# Editing a nanobody against a Porphyromonas head fiber protein

The target is the head fiber protein from Porphyromonas, possibly a single domain of it.

Target sequence: MMKITYNKDTAQGAKEIWREDTVRVDSGGYNLDTTGLTDGSTVDKGTPLVVDFEKRTAKVAKGADESKTNRLLYAGVKVESGATITAVNAADEVRAEIIPLSDAVVKALQANGRFLFLKNPASV

Starting nanobody, numbered sequentially along the chain: QVQLVESGGGLVQPGGSLRLSCAASGFTVRYYSMAWFRQAPGKEREGVSWLSSDGDTTTYVDSVKDRFTISRHNANNTVYLQMNMLKPEDTAIYYCAAAPPYVFIKDDDPDDYWGQGTQVTVSS

Every structure and every statement about binding here comes from computation, and none from experiment.

## 1. What does I105T do?

In the binder's CDR3, I105 rests against target K62.

Result: Predicted affinity is essentially unchanged, so the starting design remains the parent. T105 loses the K62 contact, while its backbone hydrogen-bonds to target T38, perhaps an even trade.

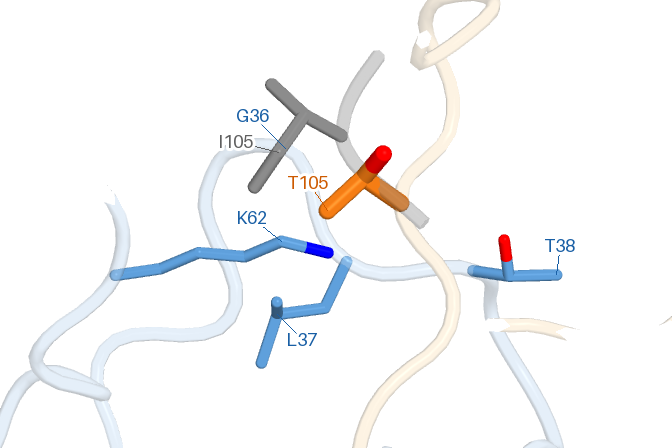
I105T beside target T38 and K62, with the old side chain gray, the new one orange and target residues blue. Only one of the repeated predictions is pictured each time, with dashes for its possible hydrogen bonds; some don't hold up in repeat predictions, and the text doesn't count them.

## 2. How do T59D and D109E fare?

In CDR2, T59 hydrogen-bonds to the backbone of target G40 and touches K78. CDR3's D109 forms a salt bridge with target K62.

Result: The design is predicted to bind worse and is dropped. It has no reliable pose. Aspartate may replace threonine's hydroxyl poorly, or the longer glutamate may misplace its charge.

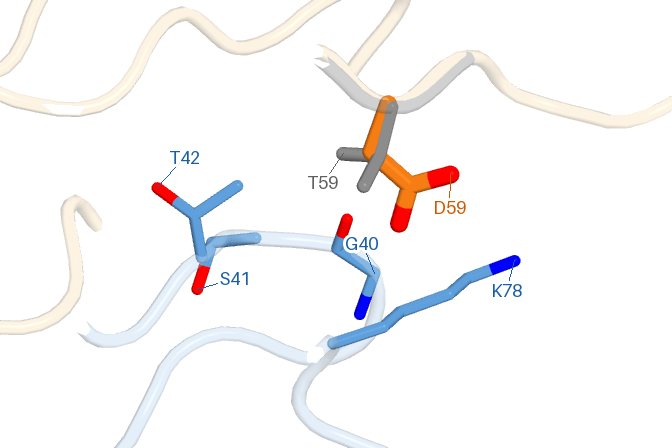
T59D, overlaid on the parent's pose, near target G40, T42 and K78.

## 3. What happens with P101A and V103P?

Within CDR3, P101 only grazes target P100, while V103 sits against target L37, V43 and V60.

Result: The calculation disfavors the pair, which is discarded with its pose uncertain. Moving a proline could reshape the loop and pull it off that hydrophobic patch.

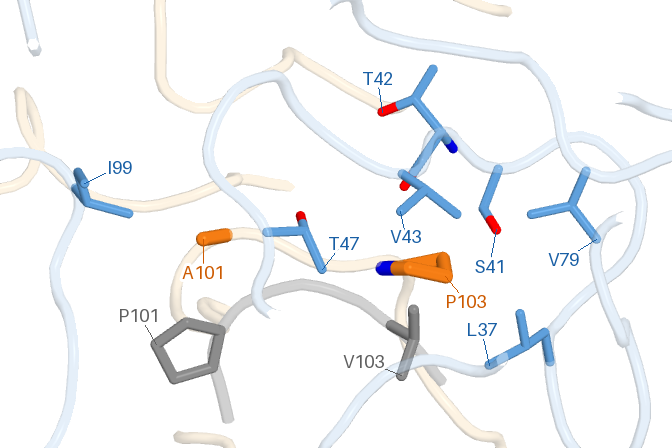
V103P and P101A near target L37, V43 and I99.

## 4. What about T59I with Y102M?

T59 bonds to target G40. CDR3's Y102 pairs backbones with target D44 and lies against T47, P48 and I99.

Result: Predicted affinity decreases, and the parent stays. No dependable pose emerges. Both edits remove a hydroxyl, and methionine also gives up a rigid ring, so either could be responsible.

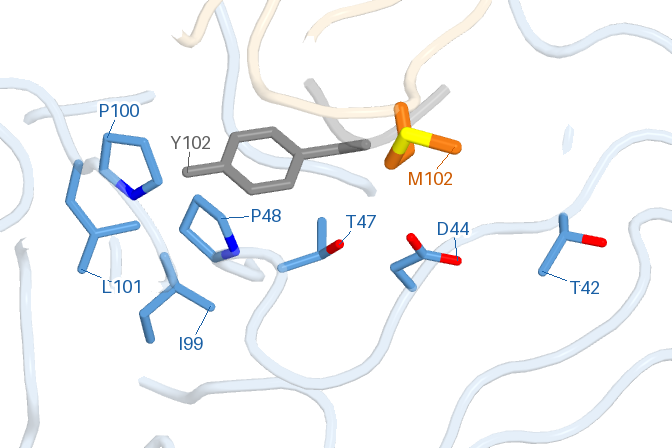
Y102M among target D44, T47, P48 and I99.

## 5. What do P100F and I105T do together?

The binder's P100, in CDR3, brushes target K62, which I105 also contacts.

Result: Predicted affinity increases, making this the new parent. T105 touches K62 and makes a backbone hydrogen bond to target T38. Since I105T alone is neutral, P100F probably drives the gain, alone or in combination. F100 still only brushes K62, so its contacts do not explain why.

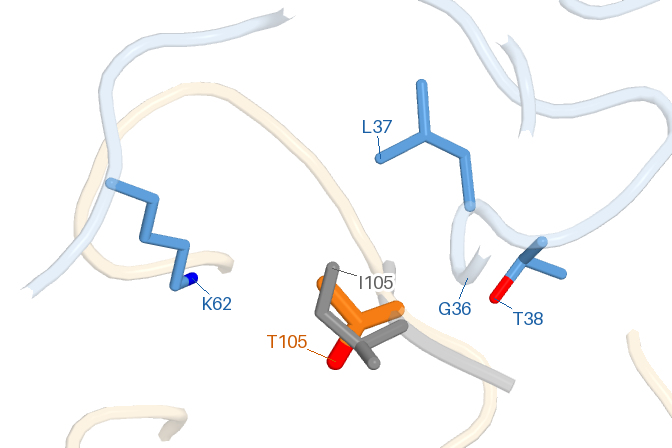
I105T beside target G36, L37, T38 and K62.

## 6. How do S33L, Y102N and P110D play out?

CDR1's S33 hydrogen-bonds to target D44. Y102 now spans target T47, P48 and I99 through L101, bonding to the P100 backbone. CDR3's P110 has no lasting contact.

Result: The trio is expected to enhance affinity and is carried forward. The pose shifts. L33 leans on target D44, and N102 hydrogen-bonds with D44, K45 and T47, while D110 stays free. Binder F100 gains contacts with target K62, P100 and L101, although V103 leaves target L37. Asparagine's small amide plausibly suits the exposed backbone here, but no edit is isolated.

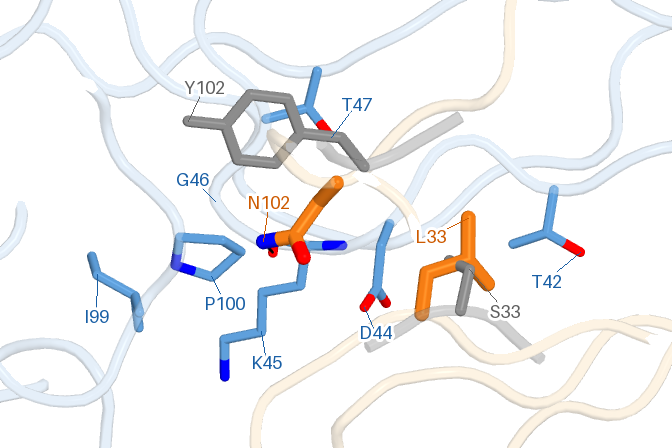
Y102N and S33L near target D44, K45, T47 and P100.

## 7. What follows from Y31Q, L33V and P101T?

In CDR1, Y31 touches target I98 and L33 touches D44. P101 rests on target P48 and K62.

Result: Predicted affinity is far lower, and the edits are dropped. The pose is unresolved. Shrinking two contact residues while freeing a proline-constrained backbone may remove too much support.

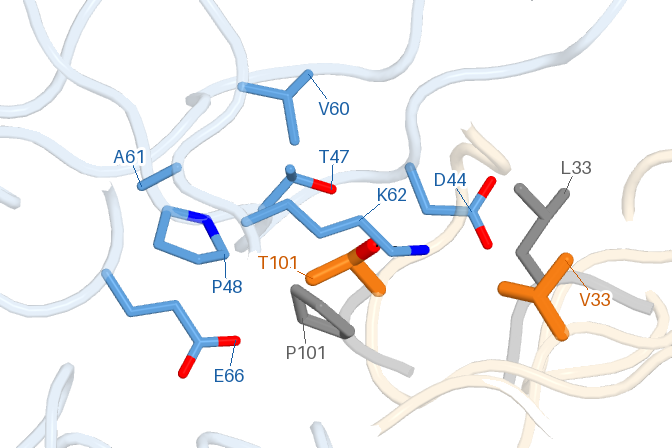
P101T and L33V near target D44, P48 and K62.

## 8. How do Y31D and N102S compare with the parent?

Y31 covers target I98, while N102 bonds with target D44, K45 and T47.

Result: This design is predicted to bind worse and is set aside. D31 only skims target K15, I98 and P100, and S102 retains just its D44 contacts. Both side chains may be too short, even though V103 regains target L37.

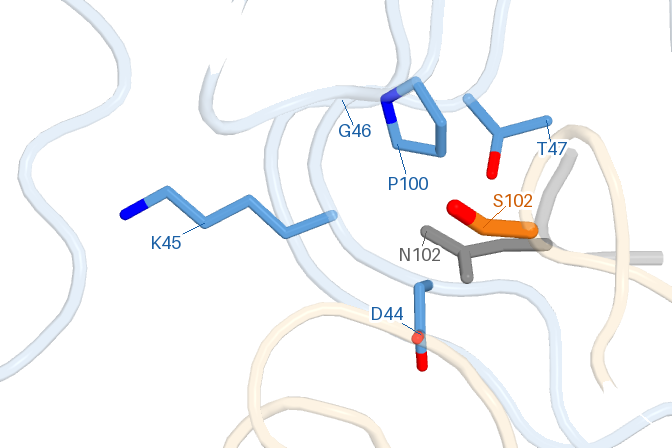
N102S beside target D44, K45 and T47.

## 9. What do Y31F and V103I change?

Y31 contacts target I98. V103 nestles against target V43, T47 and V60, with a backbone hydrogen bond to K62.

Result: The calculation strongly disfavors these conservative edits, so the parent stands. Without a trustworthy pose, the cause is open: isoleucine may crowd a snug site, or the tyrosine hydroxyl may matter.

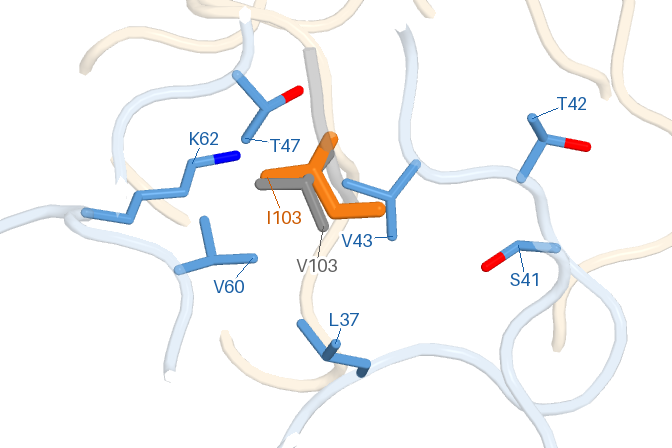
V103I among target V43, T47, V60 and K62.

## 10. Where do F100P and N102G lead?

Binder F100 lies across target P100, L101 and S102, and its backbone bonds to K62. N102 bonds with target D44, K45 and T47.

Result: Predicted affinity is lower, and neither edit is kept. The restored proline reaches only target P100. Glycine preserves backbone bonds to D44 and T47 but loses the K45 bond and the packing, suggesting that backbone contacts alone fall short.

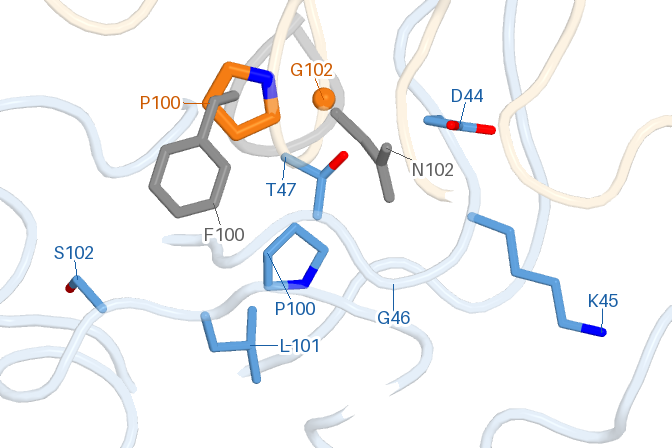
N102G and F100P near target D44, T47, P100 and L101.

## 11. What comes of R30E and D109S?

CDR1's R30 grazes target G13 and A14. D109 no longer holds a steady contact.

Result: Predicted affinity increases sharply, and this design becomes the parent. E30 forms a salt bridge with target K15, while S109 stays free. Binder P101 trades target P48 for E66, L101 and S102. Reversing a positive charge near a lysine is an attractive explanation, though D109S may contribute.

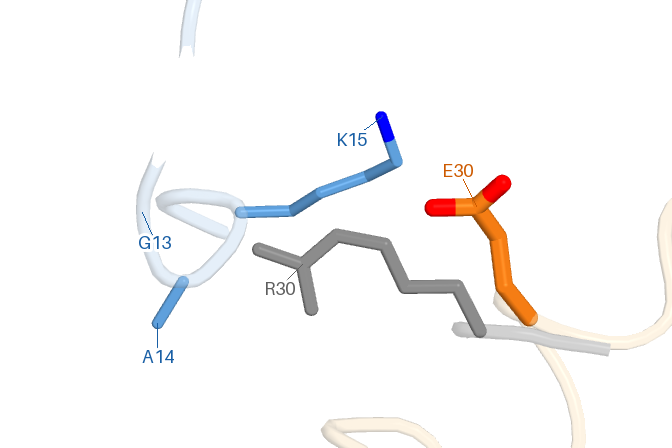
R30E beside target G13, A14 and K15.

## 12. Does T28P matter?

T28, in CDR1, makes no persistent contact with the target.

Result: The edit is favored by the calculation and joins the parent. P28 makes no persistent contact either, so the interface offers no explanation. Proline may stiffen CDR1 in a useful shape.

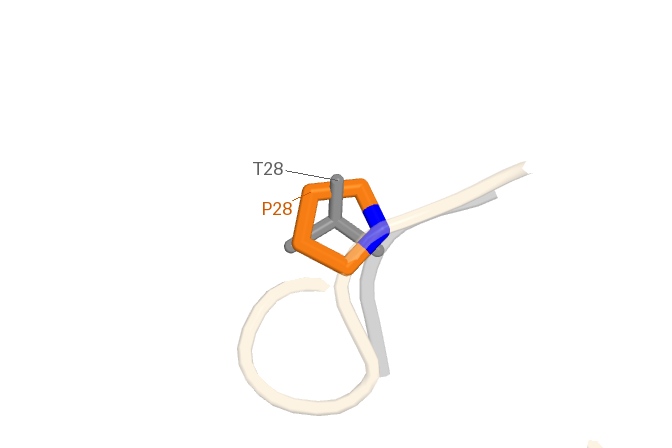
T28P, with no target residue close enough to draw.

## 13. What is the effect of Y32R and D108E?

CDR1's Y32 rests on target P100, and CDR3's D108 touches target K62.

Result: The pair is expected to reduce affinity and is not retained. R32 still meets P100, but E108 loses K62. The pose shifts, separating binder T59 from target T42 and binder P101 from target E66 and L101. An aromatic ring may suit the proline better, or aspartate's shorter reach may matter.

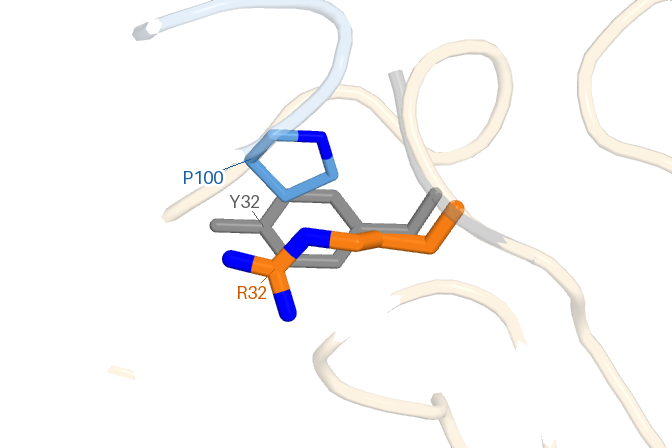
Y32R beside target P100.

## 14. How do D54Y and D56L turn out?

Neither of these CDR2 aspartates contacts the target consistently.

Result: The design is predicted to bind much worse, leaving the parent in place. No convincing pose is found, and lost contacts cannot account for that. The aspartates may shape the CDR2 turn, or their bulky replacements may obstruct the approach.

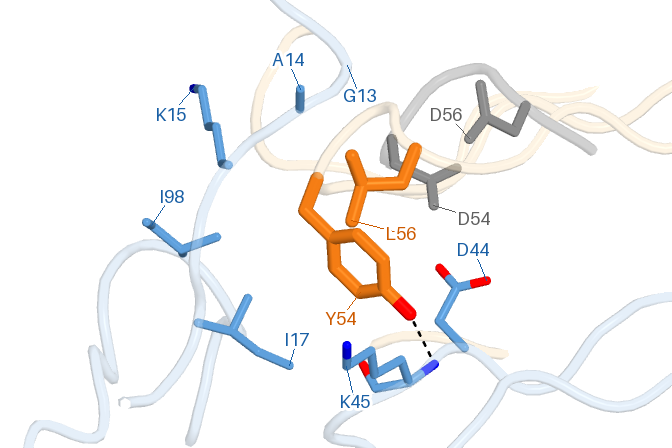
D54Y and D56L near target K15, D44 and K45.

## 15. What do S53T, F100R and T105S bring?

CDR2's S53 hydrogen-bonds twice to target D44. Binder F100 covers target P100, L101 and S102, and T105 touches target K62.

Result: Predicted affinity decreases steeply, and all three edits are dropped. T53 preserves both bonds, but R100 and S105 make only glancing contacts. Binder T59 again loses target T42, and P101 loses target E66 and L101. Putting a charge on a largely nonpolar patch is a plausible cause, though not an isolated one.

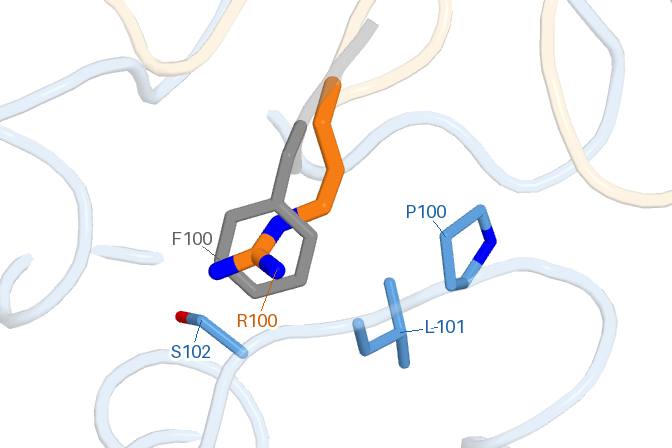
F100R beside target P100, L101 and S102.

## What does this target want from a binder?

The best overall is design 12, predicted to bind far better than the start, with a confidently modelled interface. It carries T28P, R30E, S33L, P100F, Y102N, I105T, D109S and P110D.

Final sequence: QVQLVESGGGLVQPGGSLRLSCAASGFPVEYYLMAWFRQAPGKEREGVSWLSSDGDTTTYVDSVKDRFTISRHNANNTVYLQMNMLKPEDTAIYYCAAAFPNVFTKDDSDDDYWGQGTQVTVSS

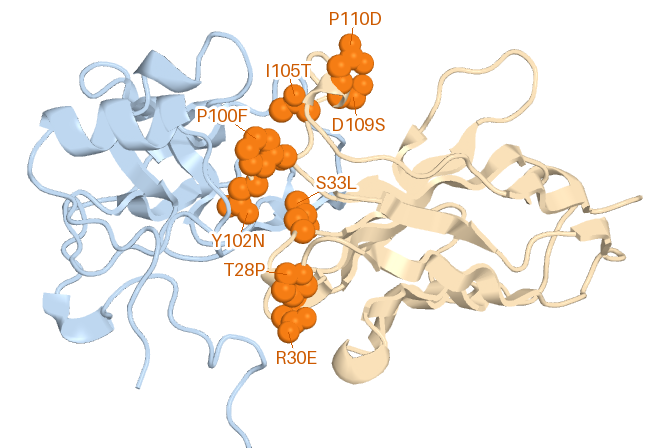
The final complex, with the target pale blue, the binder pale orange and side chains that differ from the start as orange spheres.

The predictions favor a CDR3 that combines nonpolar packing with hydrogen bonds. Binder F100 and P101 supply rings against the target's L101 and S102. N102 offers a compact amide to the target's K45–T47 stretch, and V103 fits against T47, V60 and K62. The binder's K106 backbone pairs with target G36, while T105, D108 and a salt bridge from D112 engage target K62.

In CDR1 and CDR2, the favored design sets aromatic Y31, Y32 and W50 against target I98, P100 and T38 respectively, with L33 against target T42 and D44. Small hydroxyl residues provide bonds, S53 to target D44 and T59 to target G40 and T42. Proline at binder position 28 is favored. So, apparently, is an acid at 30, although its salt bridge to target K15 is not among the final model's steady contacts.

The calculations argue against replacing binder V103, shrinking N102, removing the aromatics at 31, 32 or 100, or putting bulky hydrophobic residues at 54 and 56. These cautions come from combined edits, so each is tentative. Binder D111 also remains close to the like charge of target E66, a possible repulsion left untested.